# Side-chain edits in a minibinder against a bacterial core-binding domain protein

The target was a bacterial core-binding (CB) domain-containing protein, represented by this sequence: MKPNATWINDWKIGISPALEATIANELLVFFTNFWNEQGLDNKSKTTRNRYANALHTLGGYLVEKAVSDNGLDKTTDELLFEYTDFDEGPLIYLDNEVWQSEVDMVCRKIHQYLKKKTNK

The starting design was a minibinder of 71 residues: MKSFEQQFAELAARRRGYQFGREPPRPGEPERPIFRDKGQAVDLDELSEESLRTFIRILERRVRYRERYQQ

Co-folded model of the target and the binder:
């Protein structure tokens, strides 16, 4: 299922509820805009599921990093830039090569999208 | 045939952001084989042999991709 409000509760950890809610809402808006920019509503169910799973997992990772010692002063955009490189995302699926490759593919697309957004 | 720790050490040598070594996860705890990327720490002793083999394949692909497209 594409990005939706239920993802916010899935990402909650309980360490800093206010910060978690703020970052999660900003990520949901960002992922929704990205989804539309990539035209994913017009793709196959398989493609939509690949992107949705990768985005949902990335969001959980980023919320966790946002409340860590290293993430406390970072905006949502700064977290996205830090963890989406030109060629890969964060290591999330240490024991599933296909799922990690899907995360990396989606992060490459996000990196390009972020560059367009900031270079305009 | 190389040990898992040797393979991780070699991958870490090939990519500047990767680190591998034996370190305590917290002060005063026994040393464990820790792989690091961007501050993310992975305790290799918590992974099964199957998962270690898969993780090595994931890292090899990512190292080769970066070597091809950053140089």

The site centred on a target loop running from Asp85 to Asn96. It combined an acidic cluster (Asp85, Asp87 and Glu88) with the hydrophobic Phe86, Leu91 and Leu94, and the flanking helices added more acidic residues, including Glu82, Glu97 and Asp104.

In each round, one edit was made to the current lead, meaning the best design so far, and the variant was compared with that lead. Every structure, gain, loss and neutral result here was estimated by computation rather than measured.

## The binder's second strand and second helix

Round 1 applied F35G to the binder's second strand, and predicted affinity decreased. Neither the starting design nor the variant could be placed reliably on the target, so contacts offered no explanation. Glycine generally destabilizes strands, and removing the aromatic ring may also have weakened the fold.

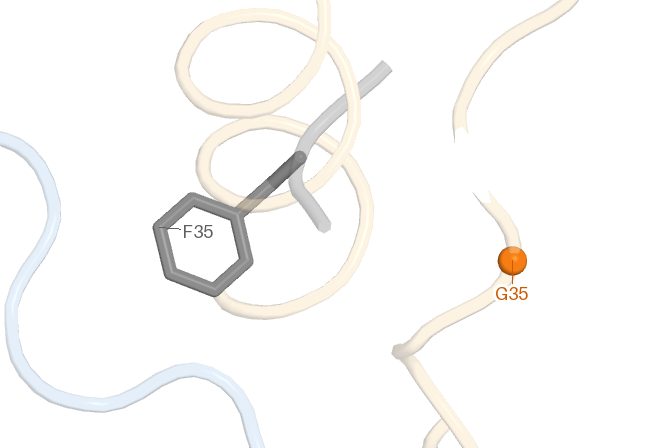
F35G, with the old binder laid onto the new pose, the old side chain gray and the new one orange; target residues, blue in close-ups, are too distant to be drawn here. Only one of the repeated predictions is pictured each time, with dashes for its possible hydrogen bonds; the text follows the consensus of the predictions, so the two can differ.

In round 2, F55L in the binder's second helix was predicted to be deleterious. The binding orientation again stayed uncertain. Leucine is hydrophobic but smaller than phenylalanine, so poorer packing was one possible cause. The starting design remained the current lead.

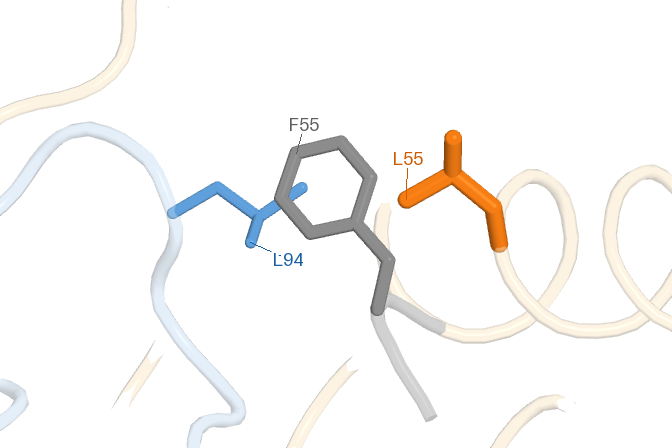
F55L beside target Leu94, with the old binder laid onto the new pose.

Round 3 introduced D37Y into the second strand, and predicted binding was far stronger. The complex now had a well-defined arrangement, with binder Tyr37 hydrogen-bonded to target Glu88 and resting against Leu91. Aspartate had probably been repelled by the acidic loop, whereas tyrosine offered a hydroxyl to the carboxylate and a ring to the leucine. This variant became the current lead.

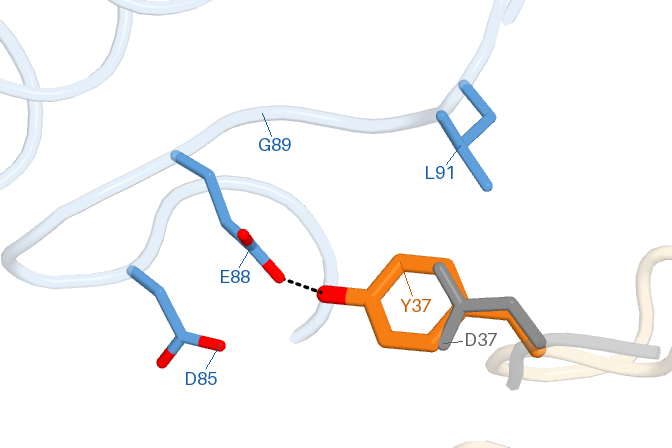
D37Y with target Asp85, Glu88, Gly89 and Leu91.

## The binder's loops and the surface around target Phe86

The loop edit R16P, in round 4, was predicted to be beneficial. Neither arginine nor proline made a persistent contact with the target, so the contacts did not explain the gain. Proline restricts backbone motion and may have steadied the binder loop. The edit was carried forward.

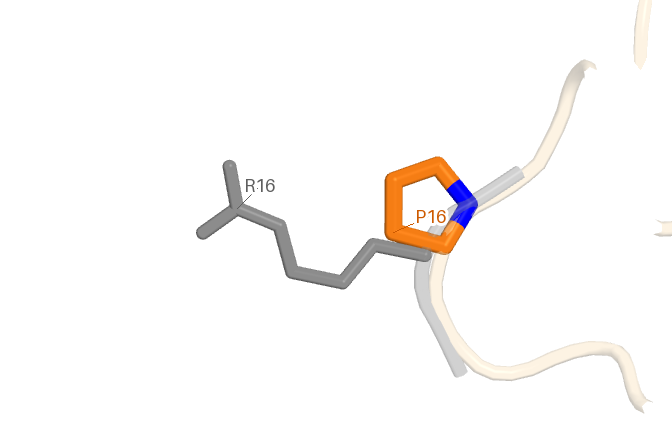
R16P, with no target residue near enough to be drawn.

Round 5 placed R66Y in the second helix, and predicted affinity increased. Binder Arg66 had lain against target Phe86 and Asp87, forming a salt bridge with the latter. Tyr66 kept the packing without the bridge. Elsewhere, binder Arg15 gained salt bridges to target Asp85 and Asp87, and binder Tyr18 gained a hydrogen bond to Glu88, while binder Arg61 stopped packing against Glu97. The ring may have favored a better seating on the acidic cluster. The current lead now carried R16P/D37Y/R66Y.

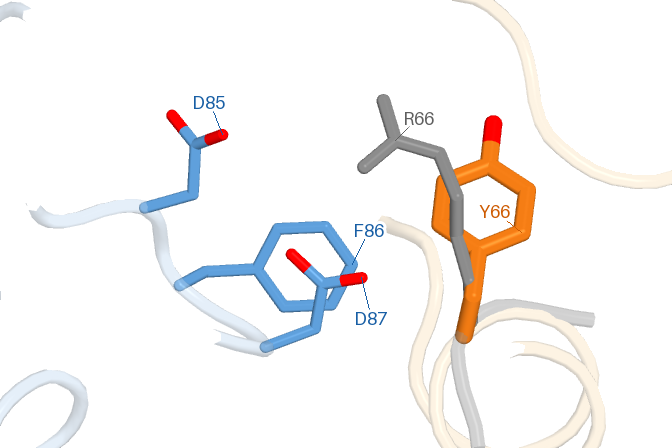
R66Y with target Asp85, Phe86 and Asp87.

With the loop edit R15Y in round 6, predicted affinity was much lower. Binder Arg15 had formed salt bridges with target Asp85, Asp87 and Glu88, and the variant had no dependable placement on the target. A bulky, largely nonpolar ring probably fitted poorly among these carboxylates.

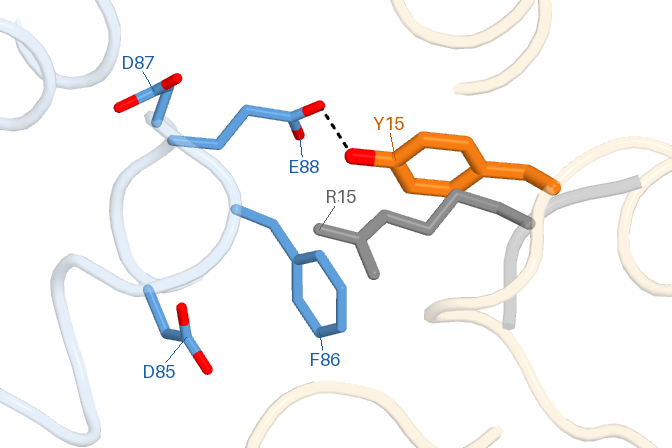
R15Y with target Asp85, Phe86, Asp87 and Glu88.

Round 7 tested K38T, in the loop after the second strand, and predicted binding was far weaker. Binder Lys38 had made a salt bridge to target Asp85, a hydrogen bond to the Glu82 backbone and a packing contact with Tyr83. Threonine kept only the packing, and a hydrogen bond that binder Tyr37 had by then formed with Asp85 also disappeared. The short, neutral side chain apparently lacked the necessary reach and charge.

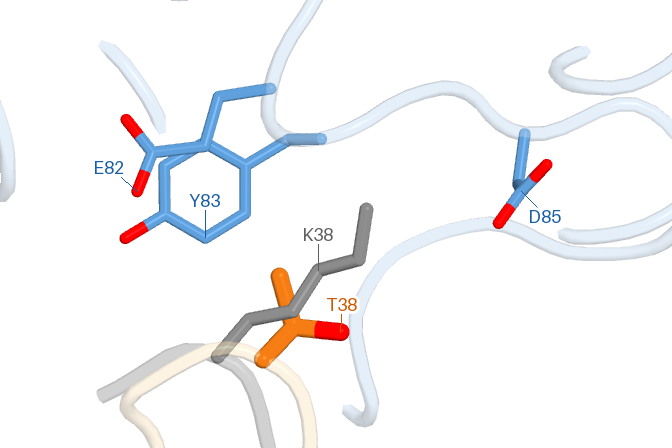
K38T with target Glu82, Tyr83 and Asp85.

P25L, in round 8, was predicted to be neutral. This binder loop position had no lasting contact with the target as either proline or leucine, consistent with a location outside the interface. The current lead kept Pro25.

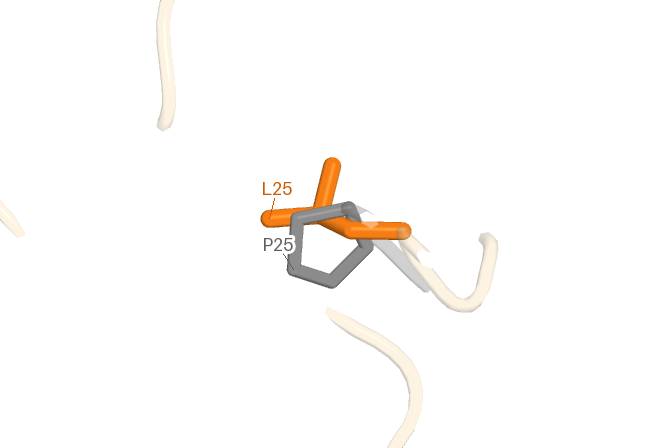
P25L, with no target residue within drawing distance.

In round 9, Q70V near the binder's C terminus sharply decreased predicted affinity. Binder Gln70 had only grazed target Phe86, yet the variant could not be positioned with confidence. So marginal a contact did not account for the loss. A hydrophobic, beta-branched residue may have disturbed the backbone just beyond the second helix.

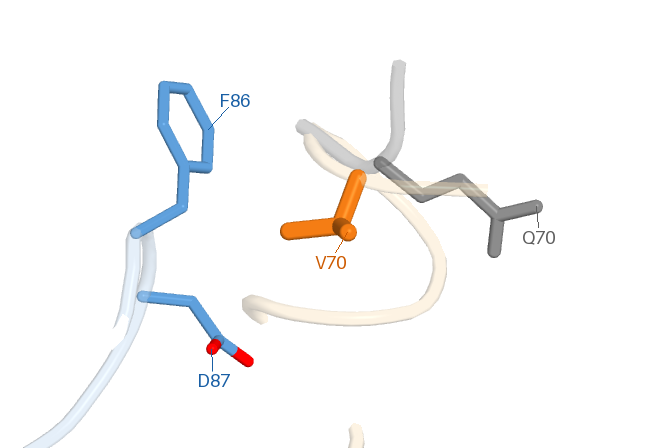
Q70V with target Phe86 and Asp87.

Round 10 tried R15H, and predicted affinity was essentially unchanged. The salt bridges of binder Arg15 gave way to histidine hydrogen bonds with target Asp87 and Glu88, plus packing against Glu88. Binder Arg57 lost its packing against target Glu97. Taken with R15Y, this suggested that hydrogen bonds could replace the salt bridges if the donor fitted the cluster, as a compact imidazole might and a longer phenol might not. Arg15 was retained.

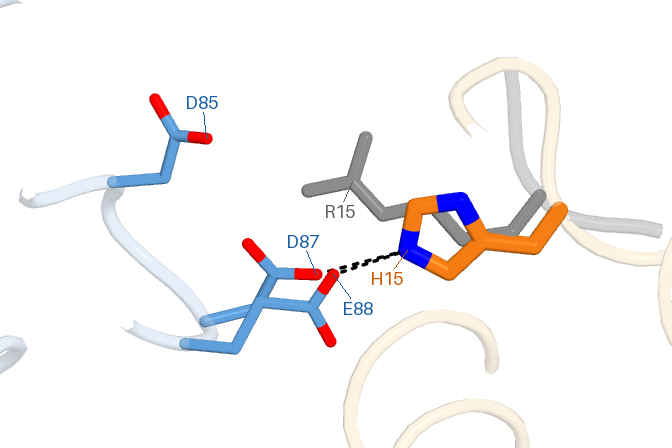
R15H with target Asp85, Asp87 and Glu88.

## Along the target loop and its flanking helices

Round 11 put T54E into the second helix, and the variant was far inferior by the score. Like threonine, binder Glu54 lay against target Asp95. It added a hydrogen bond to the backbone of target Glu97 but brought its negative charge close to that residue's carboxylate. Packing against Glu97 also passed from binder Arg57 to Arg61. Repulsion, extra bulk or both probably outweighed the new bond.

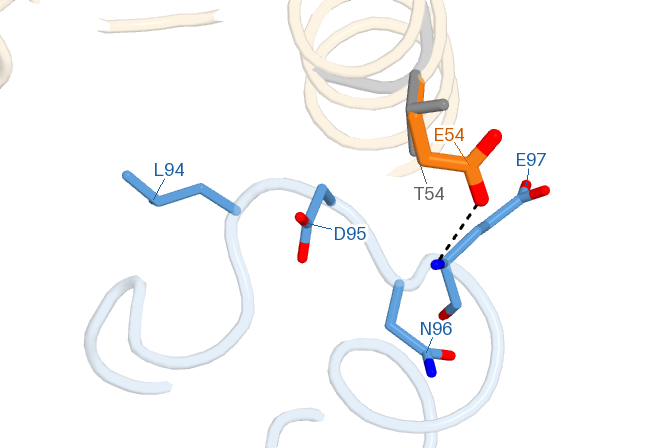
T54E with target Leu94, Asp95, Asn96 and Glu97.

L59Y, in the same helix, was predicted to be strongly deleterious in round 12. Binder Leu59 had packed against target Leu91, but tyrosine only brushed it, and binder Ile58 picked up a contact there. Target Glu88 lost its salt bridge to binder Arg15 and its hydrogen bond to Tyr37, and binder Val42 parted from target Leu94. These scattered losses suggested that the larger ring had displaced neighboring parts of the interface.

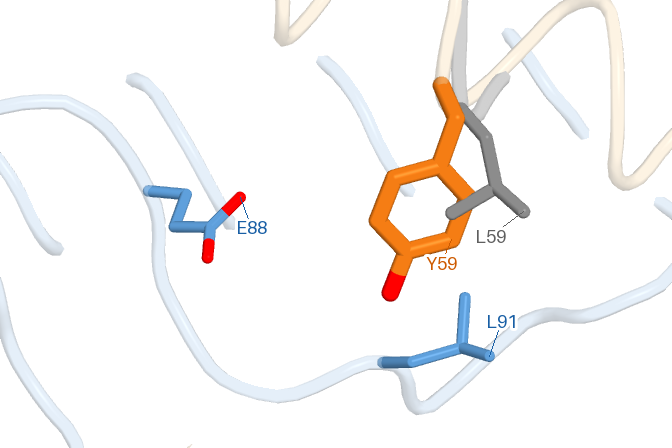
L59Y with target Glu88 and Leu91.

Round 13 made the loop edit Y18R, and predicted binding was much weaker. Binder Tyr18 had both hydrogen-bonded to target Glu88 and lain against it, while the variant gave no trustworthy binding geometry. Although arginine can pair with glutamate, the shape of the ring and the placement of its hydroxyl seemed to matter more here than charge.

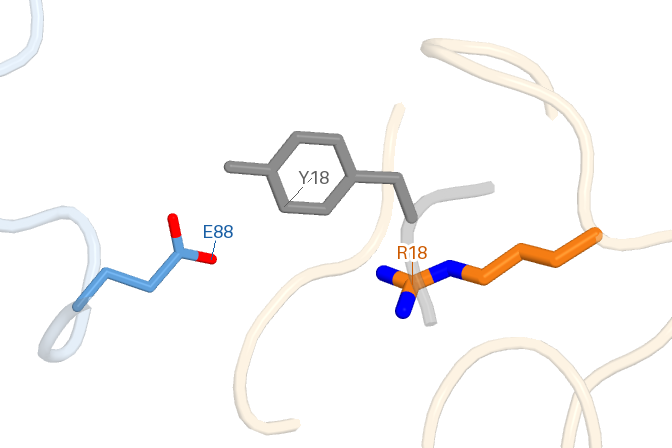
Y18R beside target Glu88, with the variant laid onto the earlier design's pose.

In round 14, Q70I gave a far lower predicted affinity. Whereas binder Gln70 had skimmed target Phe86, isoleucine settled against Asp87, and binder Tyr66 lost its packing with both. Packing against target Glu97 again shifted from binder Arg57 to Arg61. Since valine had also fared badly, hydrophobic beta-branched residues here probably upset the way the end of the helix met the target.

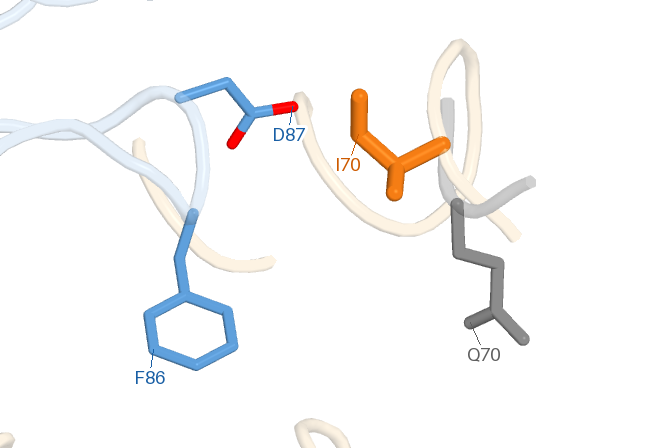
Q70I with target Phe86 and Asp87.

Round 15 examined K38R, and predicted affinity decreased. Binder Arg38 preserved the salt bridge to target Asp85 and the hydrogen bond to the Glu82 backbone, but not the packing against Tyr83. As with threonine, binder Tyr37 lost its hydrogen bond to Asp85. Keeping the charge may have limited the damage, but lysine's smaller tip appeared better able to share Asp85 with Tyr37.

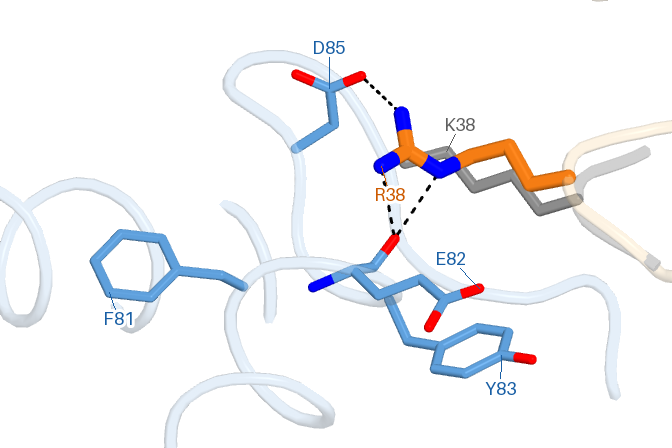
K38R with target Phe81, Glu82, Tyr83 and Asp85.

The strand edit Y37S, in round 16, made predicted binding far weaker. Binder Tyr37 had hydrogen-bonded to target Asp85 and Glu88 and packed against Leu91, whereas serine scarcely reached Glu88 or Leu91. Binder Arg57, Leu59 and Arg62 also lost packing against target Glu97, Leu91 and Asp104, respectively. A hydroxyl alone seemed insufficient without the ring that carried it across the interface.

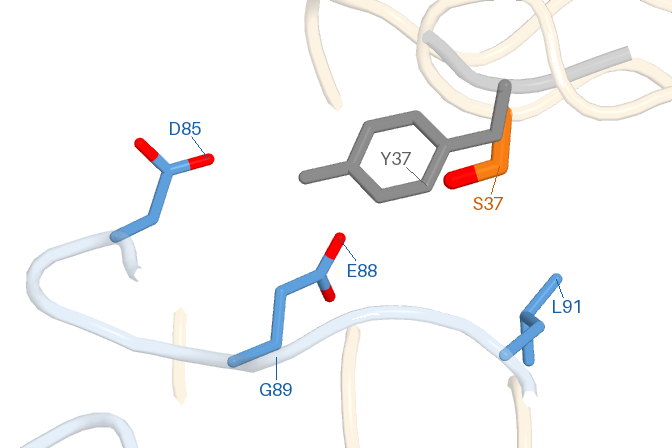
Y37S with target Asp85, Glu88, Gly89 and Leu91.

Round 17 brought R62K into the second helix, and the variant was inferior by the score. Lysine retained the salt bridges to target Glu88 and Asp104 and the packing against Glu88 and Leu91. It lacked arginine's hydrogen bond to the Gly89 backbone and its packing against Asp104, and binder Leu59 lost contact with Leu91. The broad guanidinium group probably linked partners that a single amine could not span.

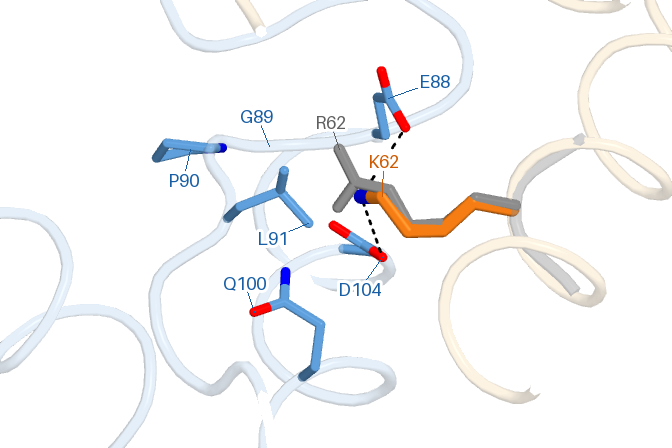
R62K with target Glu88, Gly89, Pro90, Leu91, Gln100 and Asp104.

T54F, in round 18, was predicted to be highly deleterious. Binder Phe54 still lay against target Asp95, but binder Leu59 came away from Leu91, and the distant binder Gln71 met target Phe86. The helix may have shifted to accommodate the ring. Because both glutamate and phenylalanine fared poorly, excess size was a plausible shared cause.

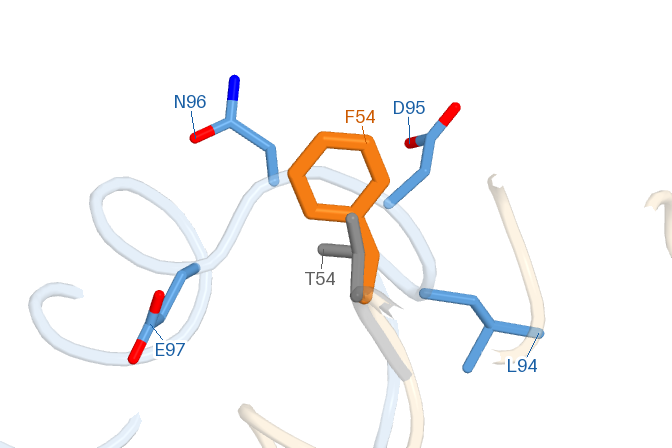
T54F with target Leu94, Asp95, Asn96 and Glu97.

## The interface as a whole

The best design was the R16P/D37Y/R66Y variant from round 5, which had a confidently modelled interface and a far higher predicted affinity than the start.

Its sequence was: MKSFEQQFAELAARRPGYQFGREPPRPGEPERPIFRYKGQAVDLDELSEESLRTFIRILERRVRYYERYQQ

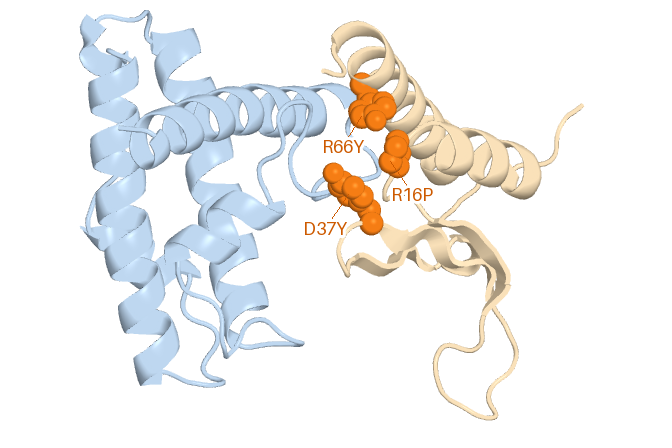
The whole final complex, with the target pale blue, the binder pale orange and the side chains of R16P/D37Y/R66Y as orange spheres.

At the target's acidic cluster, the predictions favored hydrogen-bond donors of particular shapes: arginine or histidine at binder position 15, tyrosine at 18 and 37, lysine at 38 and arginine at 62. Positive charge alone was a poor guide, since tyrosine outranked arginine at 18 and 66, and lysine and arginine were not interchangeable at 38 or 62. Proline was preferred at 16, perhaps for the shape of the loop.

The target's Leu91 and Leu94 formed a hydrophobic patch covered in the model by binder Tyr37, Val42, Phe55, Ile58 and Leu59, with phenylalanine preferred to leucine at 55. On one side, binder Tyr65 and Tyr66 lay against the surface formed by target Phe86, Asp87 and Arg108. On the other, binder Arg57 and Arg61 paired with target Glu97, although neither was varied.

The predictions disfavored glycine at binder position 35, short side chains at 37 and 38, tyrosine at 15 and 59, large or acidic replacements for Thr54, and valine or isoleucine at 70. Overall, they favored a binder that covered the target's leucines without crowding them and reached the surrounding carboxylates with well-placed tyrosines and basic side chains.